Side-chain replacements in a nanobody modelled against a pentapeptide repeat protein

The target was a pentapeptide repeat protein from Nitrospirota, possibly a single domain of it: MENTKPPAIGLRISNDPMYRLLREGCIKEFNVKRAGGEAVDLTRCDLRGLDLRGLETDGLDFSECYFRQADLRGIDFRNAKLEGASINAAKISGAYFPIELSASEIELSLLHGTRMRYQPKP

The starting binder was a nanobody of 117 residues: EVQLVESGGGLVQPGGSLRLSCAASGGTYSTLAMGWFRQAPGKEREFVAAIYWRSGSTAYADSVKGRFTISADNSKNTAYLQMNSLKPEDTAVYYCAKRRPGNGLDWGQGTLVTVSS

Predicted starting complex, target first:
Amino acid sequence: MENTKPPAIGLRISNDPMYRLLREGCIKEFNVKRAGGEAVDLTRCDLRGLDLRGLETDGLDFSECYFRQADLRGIDFRNAKLEGASINAAKISGAYFPIELSASEIELSLLHGTRMRYQPKP
Amino acid sequence: EVQLVESGGGLVQPGGSLRLSCAASGGTYSTLAMGWFRQAPGKEREFVAAIYWRSGSTAYADSVKGRFTISADNSKNTAYLQMNSLKPEDTAVYYCAKRRPGNGLDWGQGTLVTVSS
């Protein structure tokens, strides 16, 4: 059963109802509740293998999340935090990434699962 | 810091329409989403509608779907709520809200909408 995989090092087990919505594929309900002000903490969460297409990300903090093999196509992360996240083998066609992440950091994470590091601000 | 200026409230008969406006200014963060909440006498504040600023995606409470429409003019940093087919149950103080980065909302002072004969 896919949900029995052990968490990656540094990941936390979350009982946050908003995180559970993502685990259950309820992206539209997540977006509605987020728009309504529902508090959420997604840092260090396991998002591996999830279909997240359609997720509204503005203002969300995905720092240190694992997105291995997640479907991220079309997601606009430019106003989200992704520092320390890993996207190994994720689908990223049409996705936007925060300007702090270089193409090299994104490519290394995609191919080798490294945690992405933000570039220093100019 | 953040200022939300609401307008358009008033008294209207059942079946009528109103258009609320909320202009956002100030603060240290870009607009990520704006929305409307309402509070009827003796009830808790409830979500009505929201719009995500960059995508234009909208969200509505079930009680207003098909009757209310939220829109935005990004150049004016303003959200609008078109309220059609108004019912007495829509009577409330309507609050504009702007989403903070992370968690939480900044609030306007509210505008009264009264739907009665």

The site comprised a helical stretch of the target (Lys28, Asn31, Val32, Arg34, Ala35 and Gly36), the loop following it (Gly37 to Val40), and further loops bearing Glu56, Asp58, Gly59, Asp76, Arg78 and Asn79. The nanobody met this surface with all three complementarity-determining regions (CDRs) and part of its framework. Residues are numbered sequentially along each chain, not by an antibody scheme.

All complexes were modelled, and every binding outcome was predicted from those models rather than measured. Each mutant carried replacements in the binder and was compared with the baseline, the best design up to that point.

(1) When G102N+N103V was tried in CDR3, modelled binding held steady. Binder Gly102 had hydrogen-bonded through its backbone to target Arg34 and Gly59, whereas asparagine bonded only to Gly59. Valine lost the packing of Asn103 on target Ala39 and its bond to the Val40 backbone. New packing by binder Tyr52 and Arg99 may have compensated. The starting design remained the baseline.

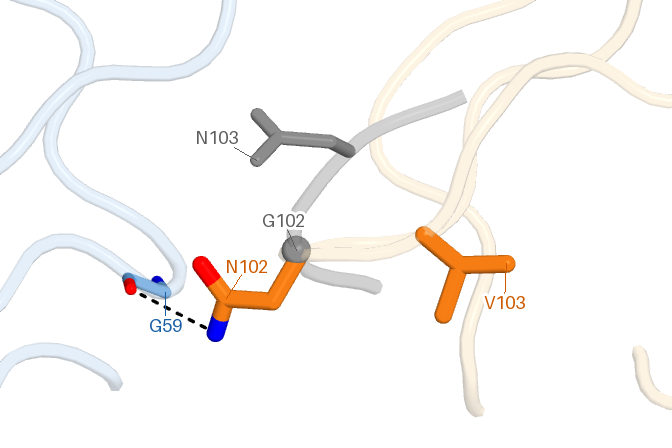
G102N+N103V near target Gly59, with the old binder laid onto the new pose; old side chains are gray, new ones orange and target residues blue. These views use one predicted model apiece and draw its polar contacts as dashes; the text counts only contacts that most of the models share.

(2) A50H+S55N, in CDR2, appeared to hurt predicted binding severely. Binder Ala50 had rested against target Ala35, and Ser55 had hydrogen-bonded to target Glu56. The mutant could not be placed reliably on the target. Histidine may have crowded the helix, or the longer asparagine may have fitted poorly beside the glutamate. Neither was kept.

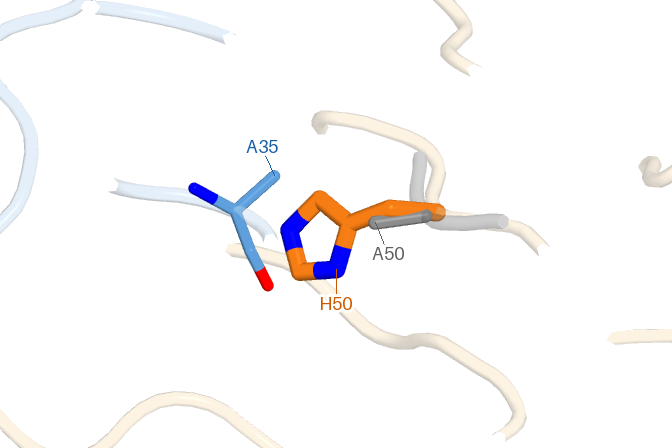
A50H beside target Ala35.

(3) The predicted effect of L32Y+S55T on binding was roughly neutral. In CDR1, tyrosine retained the leucine's packing on target Asp58 and Asn79 and also reached Gly59. Threonine, which shares serine's hydroxyl, kept the bond to target Glu56 and packed against it. The added contact brought no evident advantage, and the baseline stood.

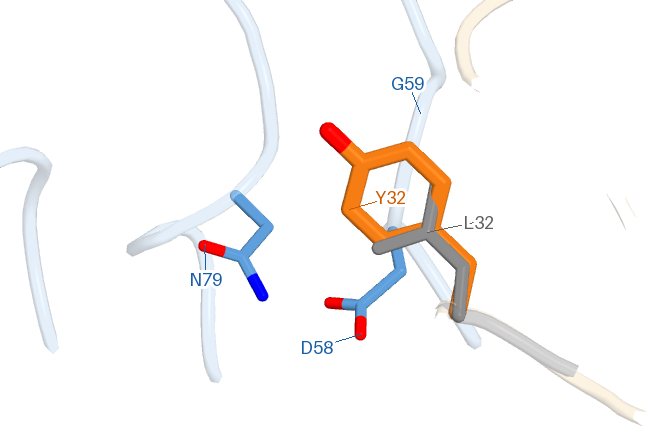
L32Y with target Asp58, Gly59 and Asn79.

(4) Built from the baseline, Y52H+A59F was computed to be the stronger binder. In CDR2, histidine gave up the tyrosine's bonds to the backbone of target Asn31 and Ala35, instead bonding to Glu56 and packing on it and Asp58. Binder Ala59 had touched only target Val32, but phenylalanine spread across Asn31, Val32 and Ala35, plausibly burying more of the helix. Target Asp58 also gained a backbone bond from binder Ala33 and a salt bridge with Arg99. Both replacements entered the baseline.

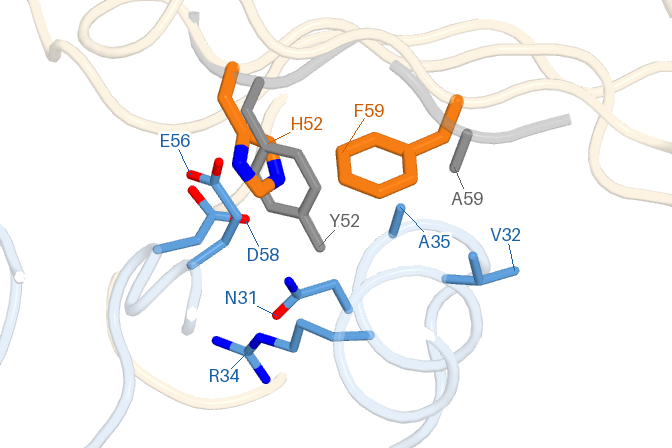
Y52H+A59F with target Asn31, Val32, Arg34, Ala35, Glu56 and Asp58.

(5) Against this baseline, L32I+S55N was predicted to give a much poorer binder, and it was discarded. No dependable complex emerged to show what became of binder Leu32's packing on target Asp58 and Asn79, or of Ser55's bond to Glu56. Asparagine at position 55 had now featured in two such losses, suggesting that a short hydroxyl side chain suited the glutamate better.

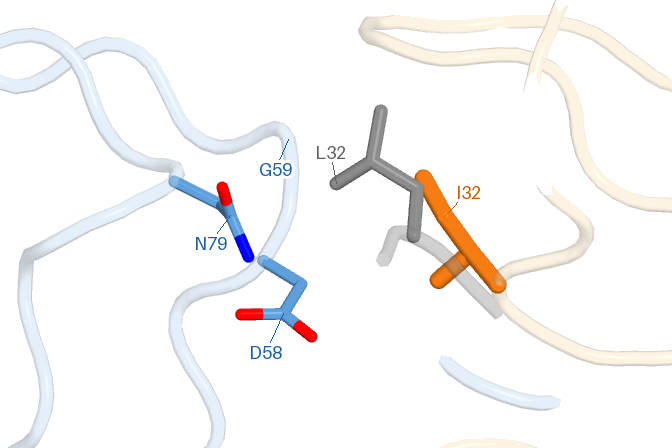
L32I with target Asp58, Gly59 and Asn79.

(6) With R54V+N103Q, modelled binding dropped sharply, and the baseline was retained. In CDR2, binder Arg54 had formed a salt bridge with target Asp76, which valine cannot do. Binder Asn103 had bonded to target Arg34 and the Val40 backbone, and glutamine would carry the same amide farther out. The mutant's position was too uncertain to separate these explanations.

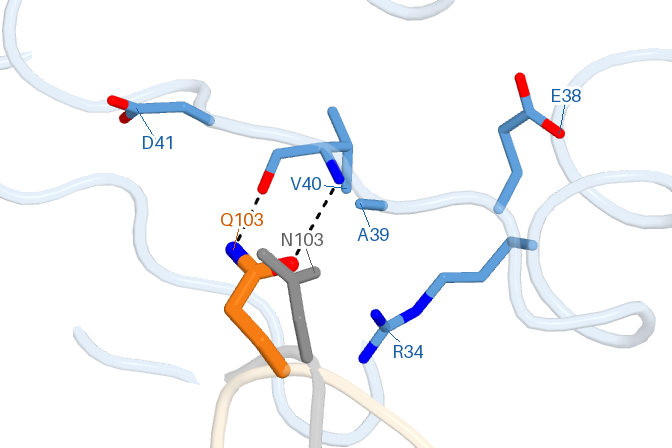
N103Q with target Arg34, Glu38, Ala39, Val40 and Asp41.

(7) S55T+R99I seemed very damaging to predicted binding and was not adopted. In CDR3, binder Arg99 had formed a salt bridge with target Asp58 and bonded to the Arg34 backbone, despite lying near that residue's positive charge. The isoleucine side chain could do neither. Because S55T had been tolerated in mutant 3, isoleucine was the likelier cause, although no reliable structure confirmed this.

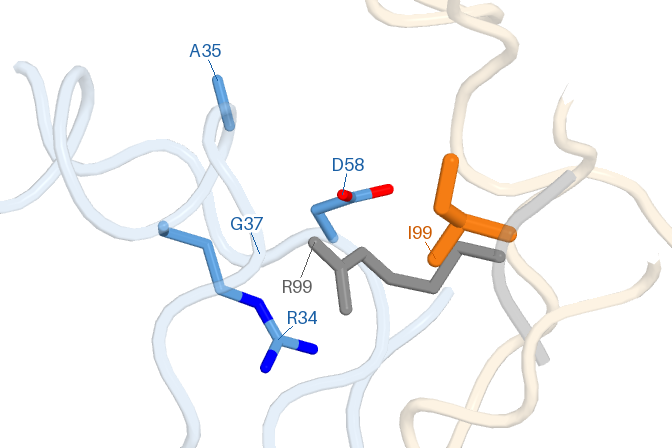
R99I with target Arg34, Ala35, Gly37 and Asp58, the mutant laid onto the earlier design's pose.

(8) The computed effect of R54Y+R99K was strongly detrimental, leaving the baseline unchanged. Tyrosine removed the charge that binder Arg54 had paired with target Asp76. Lysine preserved the charge at position 99, but not arginine's broad hydrogen-bonding group. Either change might have mattered, since the mutant found no convincing placement.

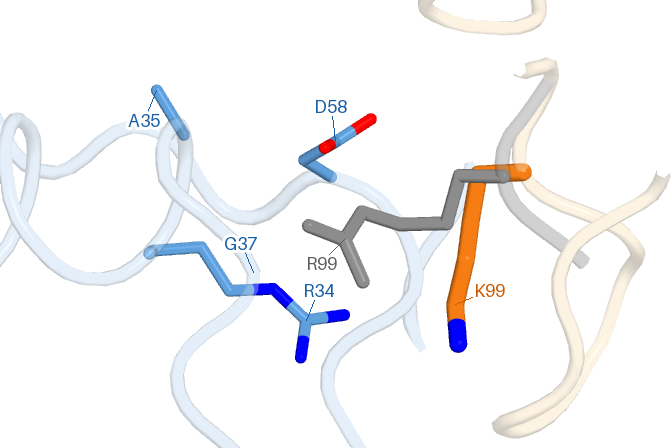
R99K with target Arg34, Ala35, Gly37 and Asp58, the mutant laid onto the earlier design's pose.

(9) The A50Y+N103I mutant was modelled as much the weaker binder and was set aside, its complex unresolved. Framed against target Ala35, which it only grazed, binder Ala50 perhaps occupied a space too small for a ring, as mutant 2 had also suggested. Isoleucine removed the hydrogen-bonding amide of binder Asn103, although valine had earlier done so without a net penalty.

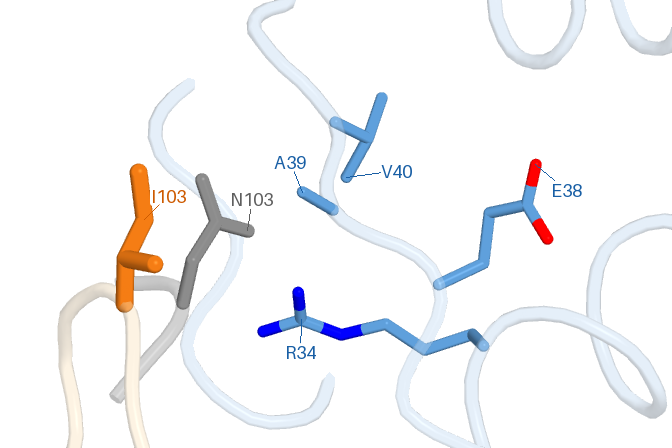
N103I with target Arg34, Glu38, Ala39 and Val40, the mutant laid onto the earlier design's pose.

(10) Relative to the baseline, L32R+G102Q was predicted to bind far more poorly and was rejected. Binder Leu32 had packed on target Asp58 and Asn79, while the Gly102 backbone had bonded to target Arg34 and Gly59. Although arginine might have paired with the aspartate, no trustworthy complex resulted, and the old contacts did not explain the loss.

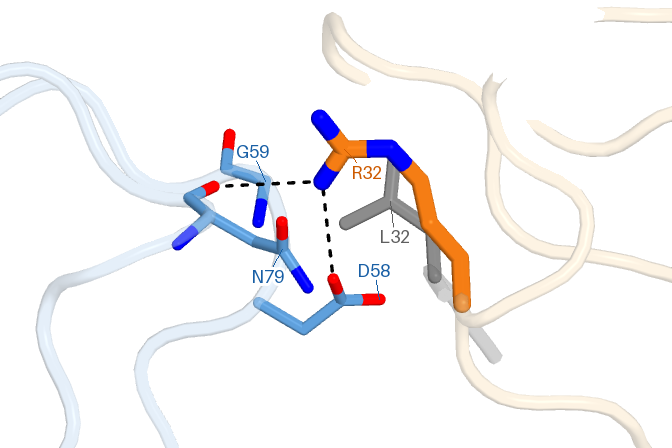
L32R with target Asp58, Gly59 and Asn79.

(11) When L32Y+H52W was tried, modelled binding fell, and the baseline stood. Tyrosine packed on target Asp58 and Gly59 but no longer on Asn79. Tryptophan lay against target Arg34, Ala35 and Glu56 without the histidine's bond to Glu56. Binder Arg54 gained a salt bridge to target Asp58, while Ala33 lost its bond there. Given the earlier tolerance of L32Y, the bulky indole was the more probable cause.

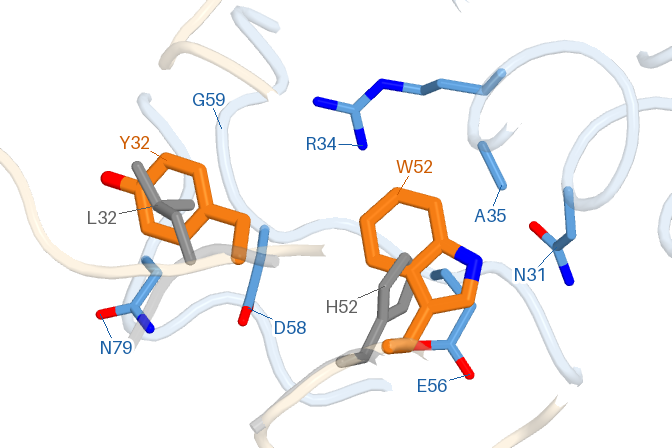
L32Y+H52W with target Asn31, Arg34, Ala35, Glu56, Asp58, Gly59 and Asn79.

(12) H52Y+L105A appeared to help predicted binding and became the baseline. The restored tyrosine exchanged histidine's bond to target Glu56 for bonds to the Asn31 and Ala35 backbone, packing on all three. In CDR3, Leu105 had lacked a stable contact, and alanine only brushed target Gly36 and Gly37. Binder Arg54 now bridged to target Asp58 as well as Asp76. The reversion suggested that the gain in mutant 4 owed more to Phe59 than to histidine.

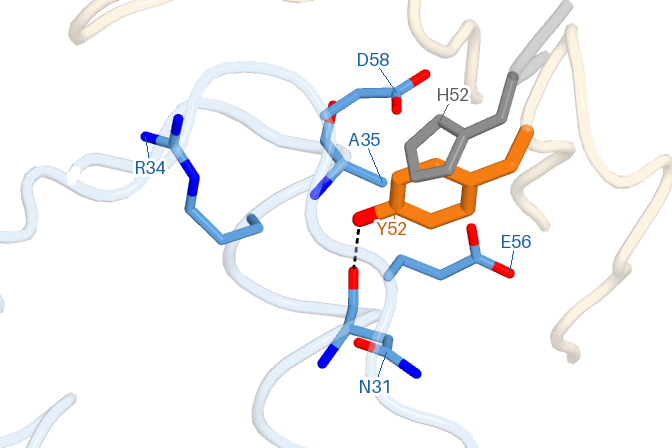
H52Y with target Asn31, Arg34, Ala35, Glu56 and Asp58.

(13) The predicted effect of Y52L+P101Y was markedly unfavorable, and neither replacement was kept. Leucine, lacking a hydroxyl, lost both bonds to the target helix and packed only on Glu56. In CDR3, Pro101 had scarcely met target Arg34 and Gly59, whereas tyrosine packed on Asp58 and Gly59. The binder shifted, and its Ser55 lost the bond to target Glu56. The new packing apparently could not repay the lost polar anchors.

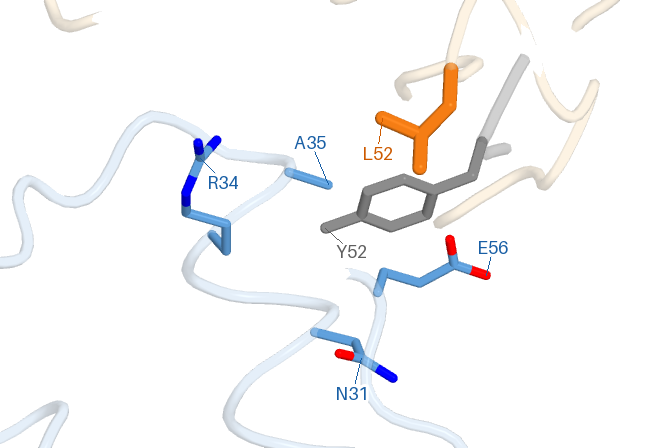
Y52L with target Asn31, Arg34, Ala35 and Glu56.

(14) The R54I+A105Q mutant was computed to be a far weaker binder than the baseline, which was retained. Isoleucine forfeited the salt bridges to target Asp58 and Asp76, making only slight contact with Asp58 and Asn79. Glutamine packed on target Gly37, but binder Tyr52 lost its hold on target Asn31. The lost charge pairing probably outweighed any relief of repulsion from target Arg78.

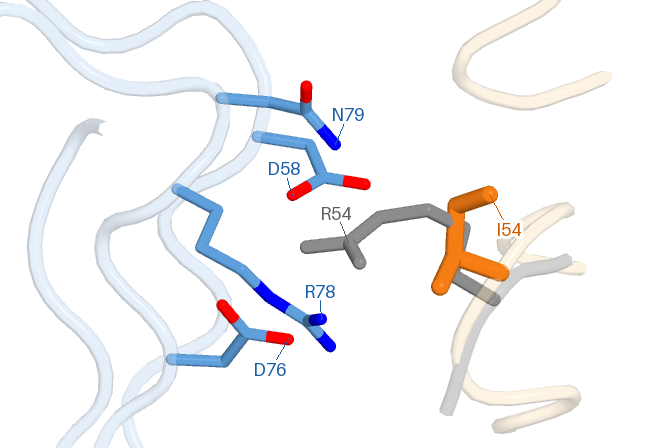
R54I with target Asp58, Asp76, Arg78 and Asn79.

(15) Against the baseline, L32I+R99L was predicted to give a better binder, and both replacements were carried forward. Isoleucine packed on target Asp58, as leucine had. Binder Leu99 kept the packing on target Arg34 without the like charge, though it lost contact with Ala35 and a bond to the Asp58 backbone. Binder Gly102 also lost its bond to target Arg34. Relief of repulsion was a plausible benefit. The contrast with R99I might reflect side-chain branching, or the earlier baseline, in which Arg99 still formed a salt bridge.

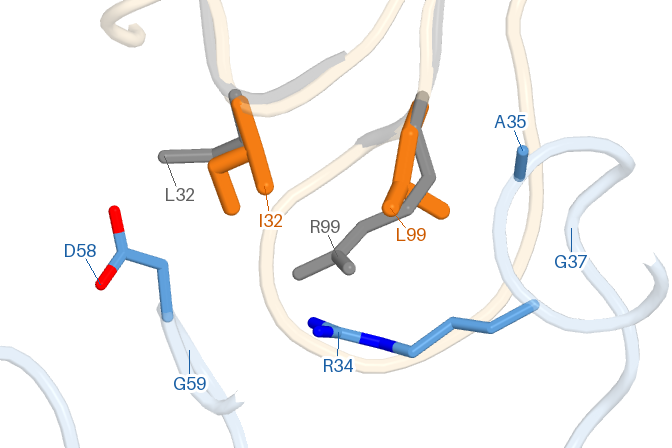
L32I+R99L with target Arg34, Ala35, Gly37, Asp58 and Gly59.

(16) With G102D+G104H in CDR3, modelled binding stayed about level, and the baseline was unchanged. Position 102 had no persistent target contact before or after. Histidine lost the backbone bond between binder Gly104 and target Gly37, and Tyr52 lost its contacts with target Ala35. A new bond from binder Asn103 to target Arg34, with packing of Trp107 on Gly36, may have offset this.

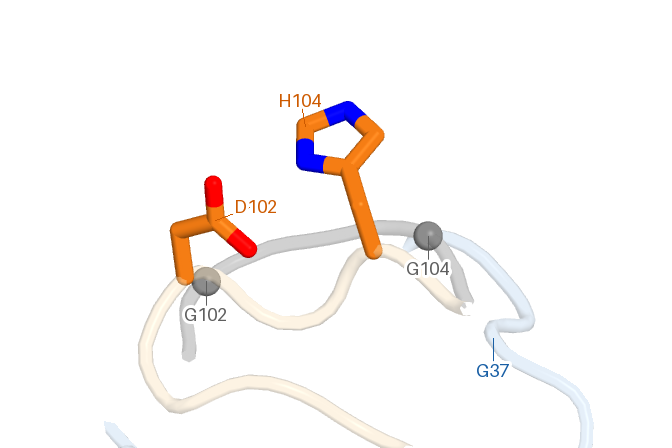
G102D+G104H near target Gly37.

(17) Y52H+N103F seemed to impair predicted binding greatly and was discarded. Histidine merely packed on target Glu56, with neither the tyrosine's bonds to the helix nor the bond to Glu56 seen in mutant 4. Phenylalanine retained the asparagine's packing on target Ala39 but could not bond to the Val40 backbone. Losing hydrogen bonds in two loops at once probably accounted for the decline.

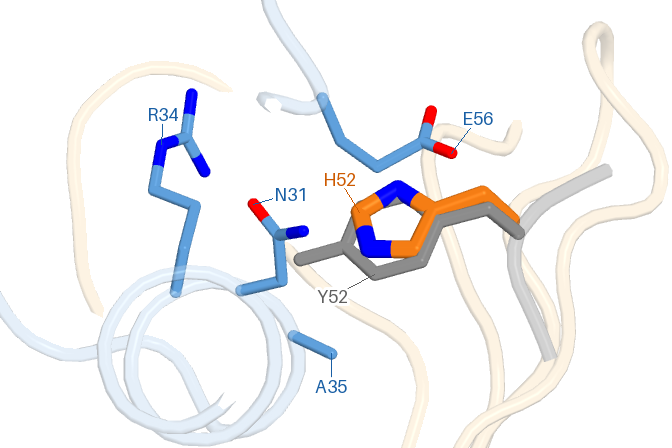
Y52H with target Asn31, Arg34, Ala35 and Glu56.

(18) The computed effect of R54G+G104L was detrimental, and the baseline stood. Glycine at position 54 abandoned both salt bridges and only grazed target Asp58. Leucine lost Gly104's backbone bond to target Gly37, while binder Asn103 traded its contacts with target Ala39 and Val40 for a bond to Arg34. Since the Gly37 bond had been dispensable in mutant 16, the missing arginine was the likelier cause.

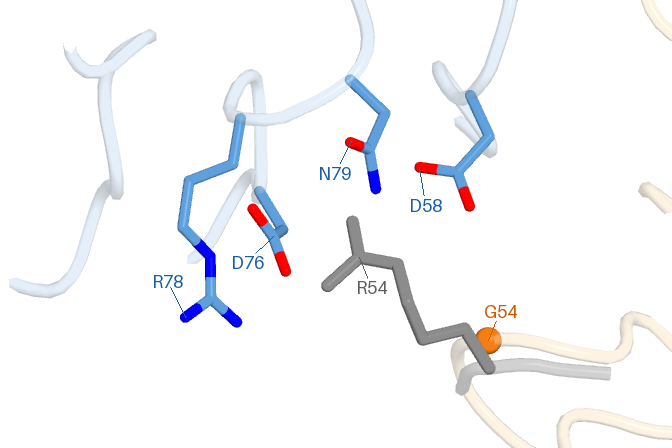
R54G with target Asp58, Asp76, Arg78 and Asn79.

The best design overall was mutant 15, which differed from the start by L32I+A59F+R99L+L105A. It was predicted to bind far better than the starting nanobody, through a confidently modelled interface. Its sequence was: EVQLVESGGGLVQPGGSLRLSCAASGGTYSTIAMGWFRQAPGKEREFVAAIYWRSGSTFYADSVKGRFTISADNSKNTAYLQMNSLKPEDTAVYYCAKLRPGNGADWGQGTLVTVSS

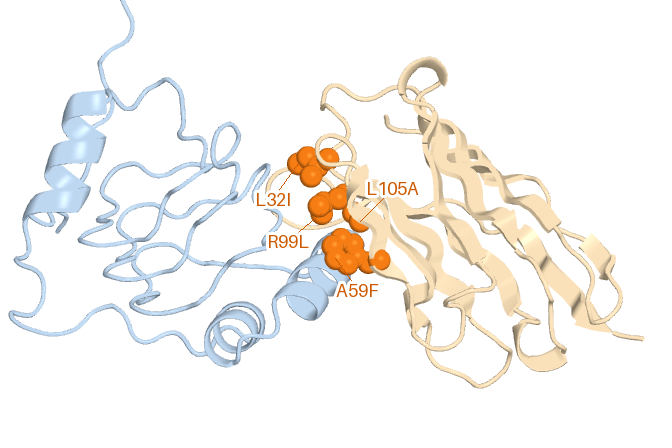
The whole final complex, with the target pale blue, the binder pale orange and the side chains that differ from the start as orange spheres.

Because replacements came in pairs, individual contributions remained inferences. The predictions favored an interface carried chiefly by CDR2: tyrosine at binder position 52 to bond to the backbone of target Asn31 and Ala35, arginine at 54 to pair with Asp58 and Asp76, and short hydroxyl side chains at 55 and 57 for Glu56. They also favored phenylalanine at 59 across target Lys28, Asn31 and Val32, alongside framework Phe47 and Phe37 on Val32 and Gly36. Around this core, the preferred binder residues were isoleucine at 32 against target Asp58, uncharged leucine at 99 against Arg34, asparagine at 103 for the Val40 backbone, glycine at 104 beside Gly37, and a small alanine at 105. The models argued for avoiding rings at binder position 50, asparagine at 55, leucine or tryptophan at 52, and larger side chains at 103. They argued most consistently against removing Arg54, since every mutant lacking it was predicted to bind worse.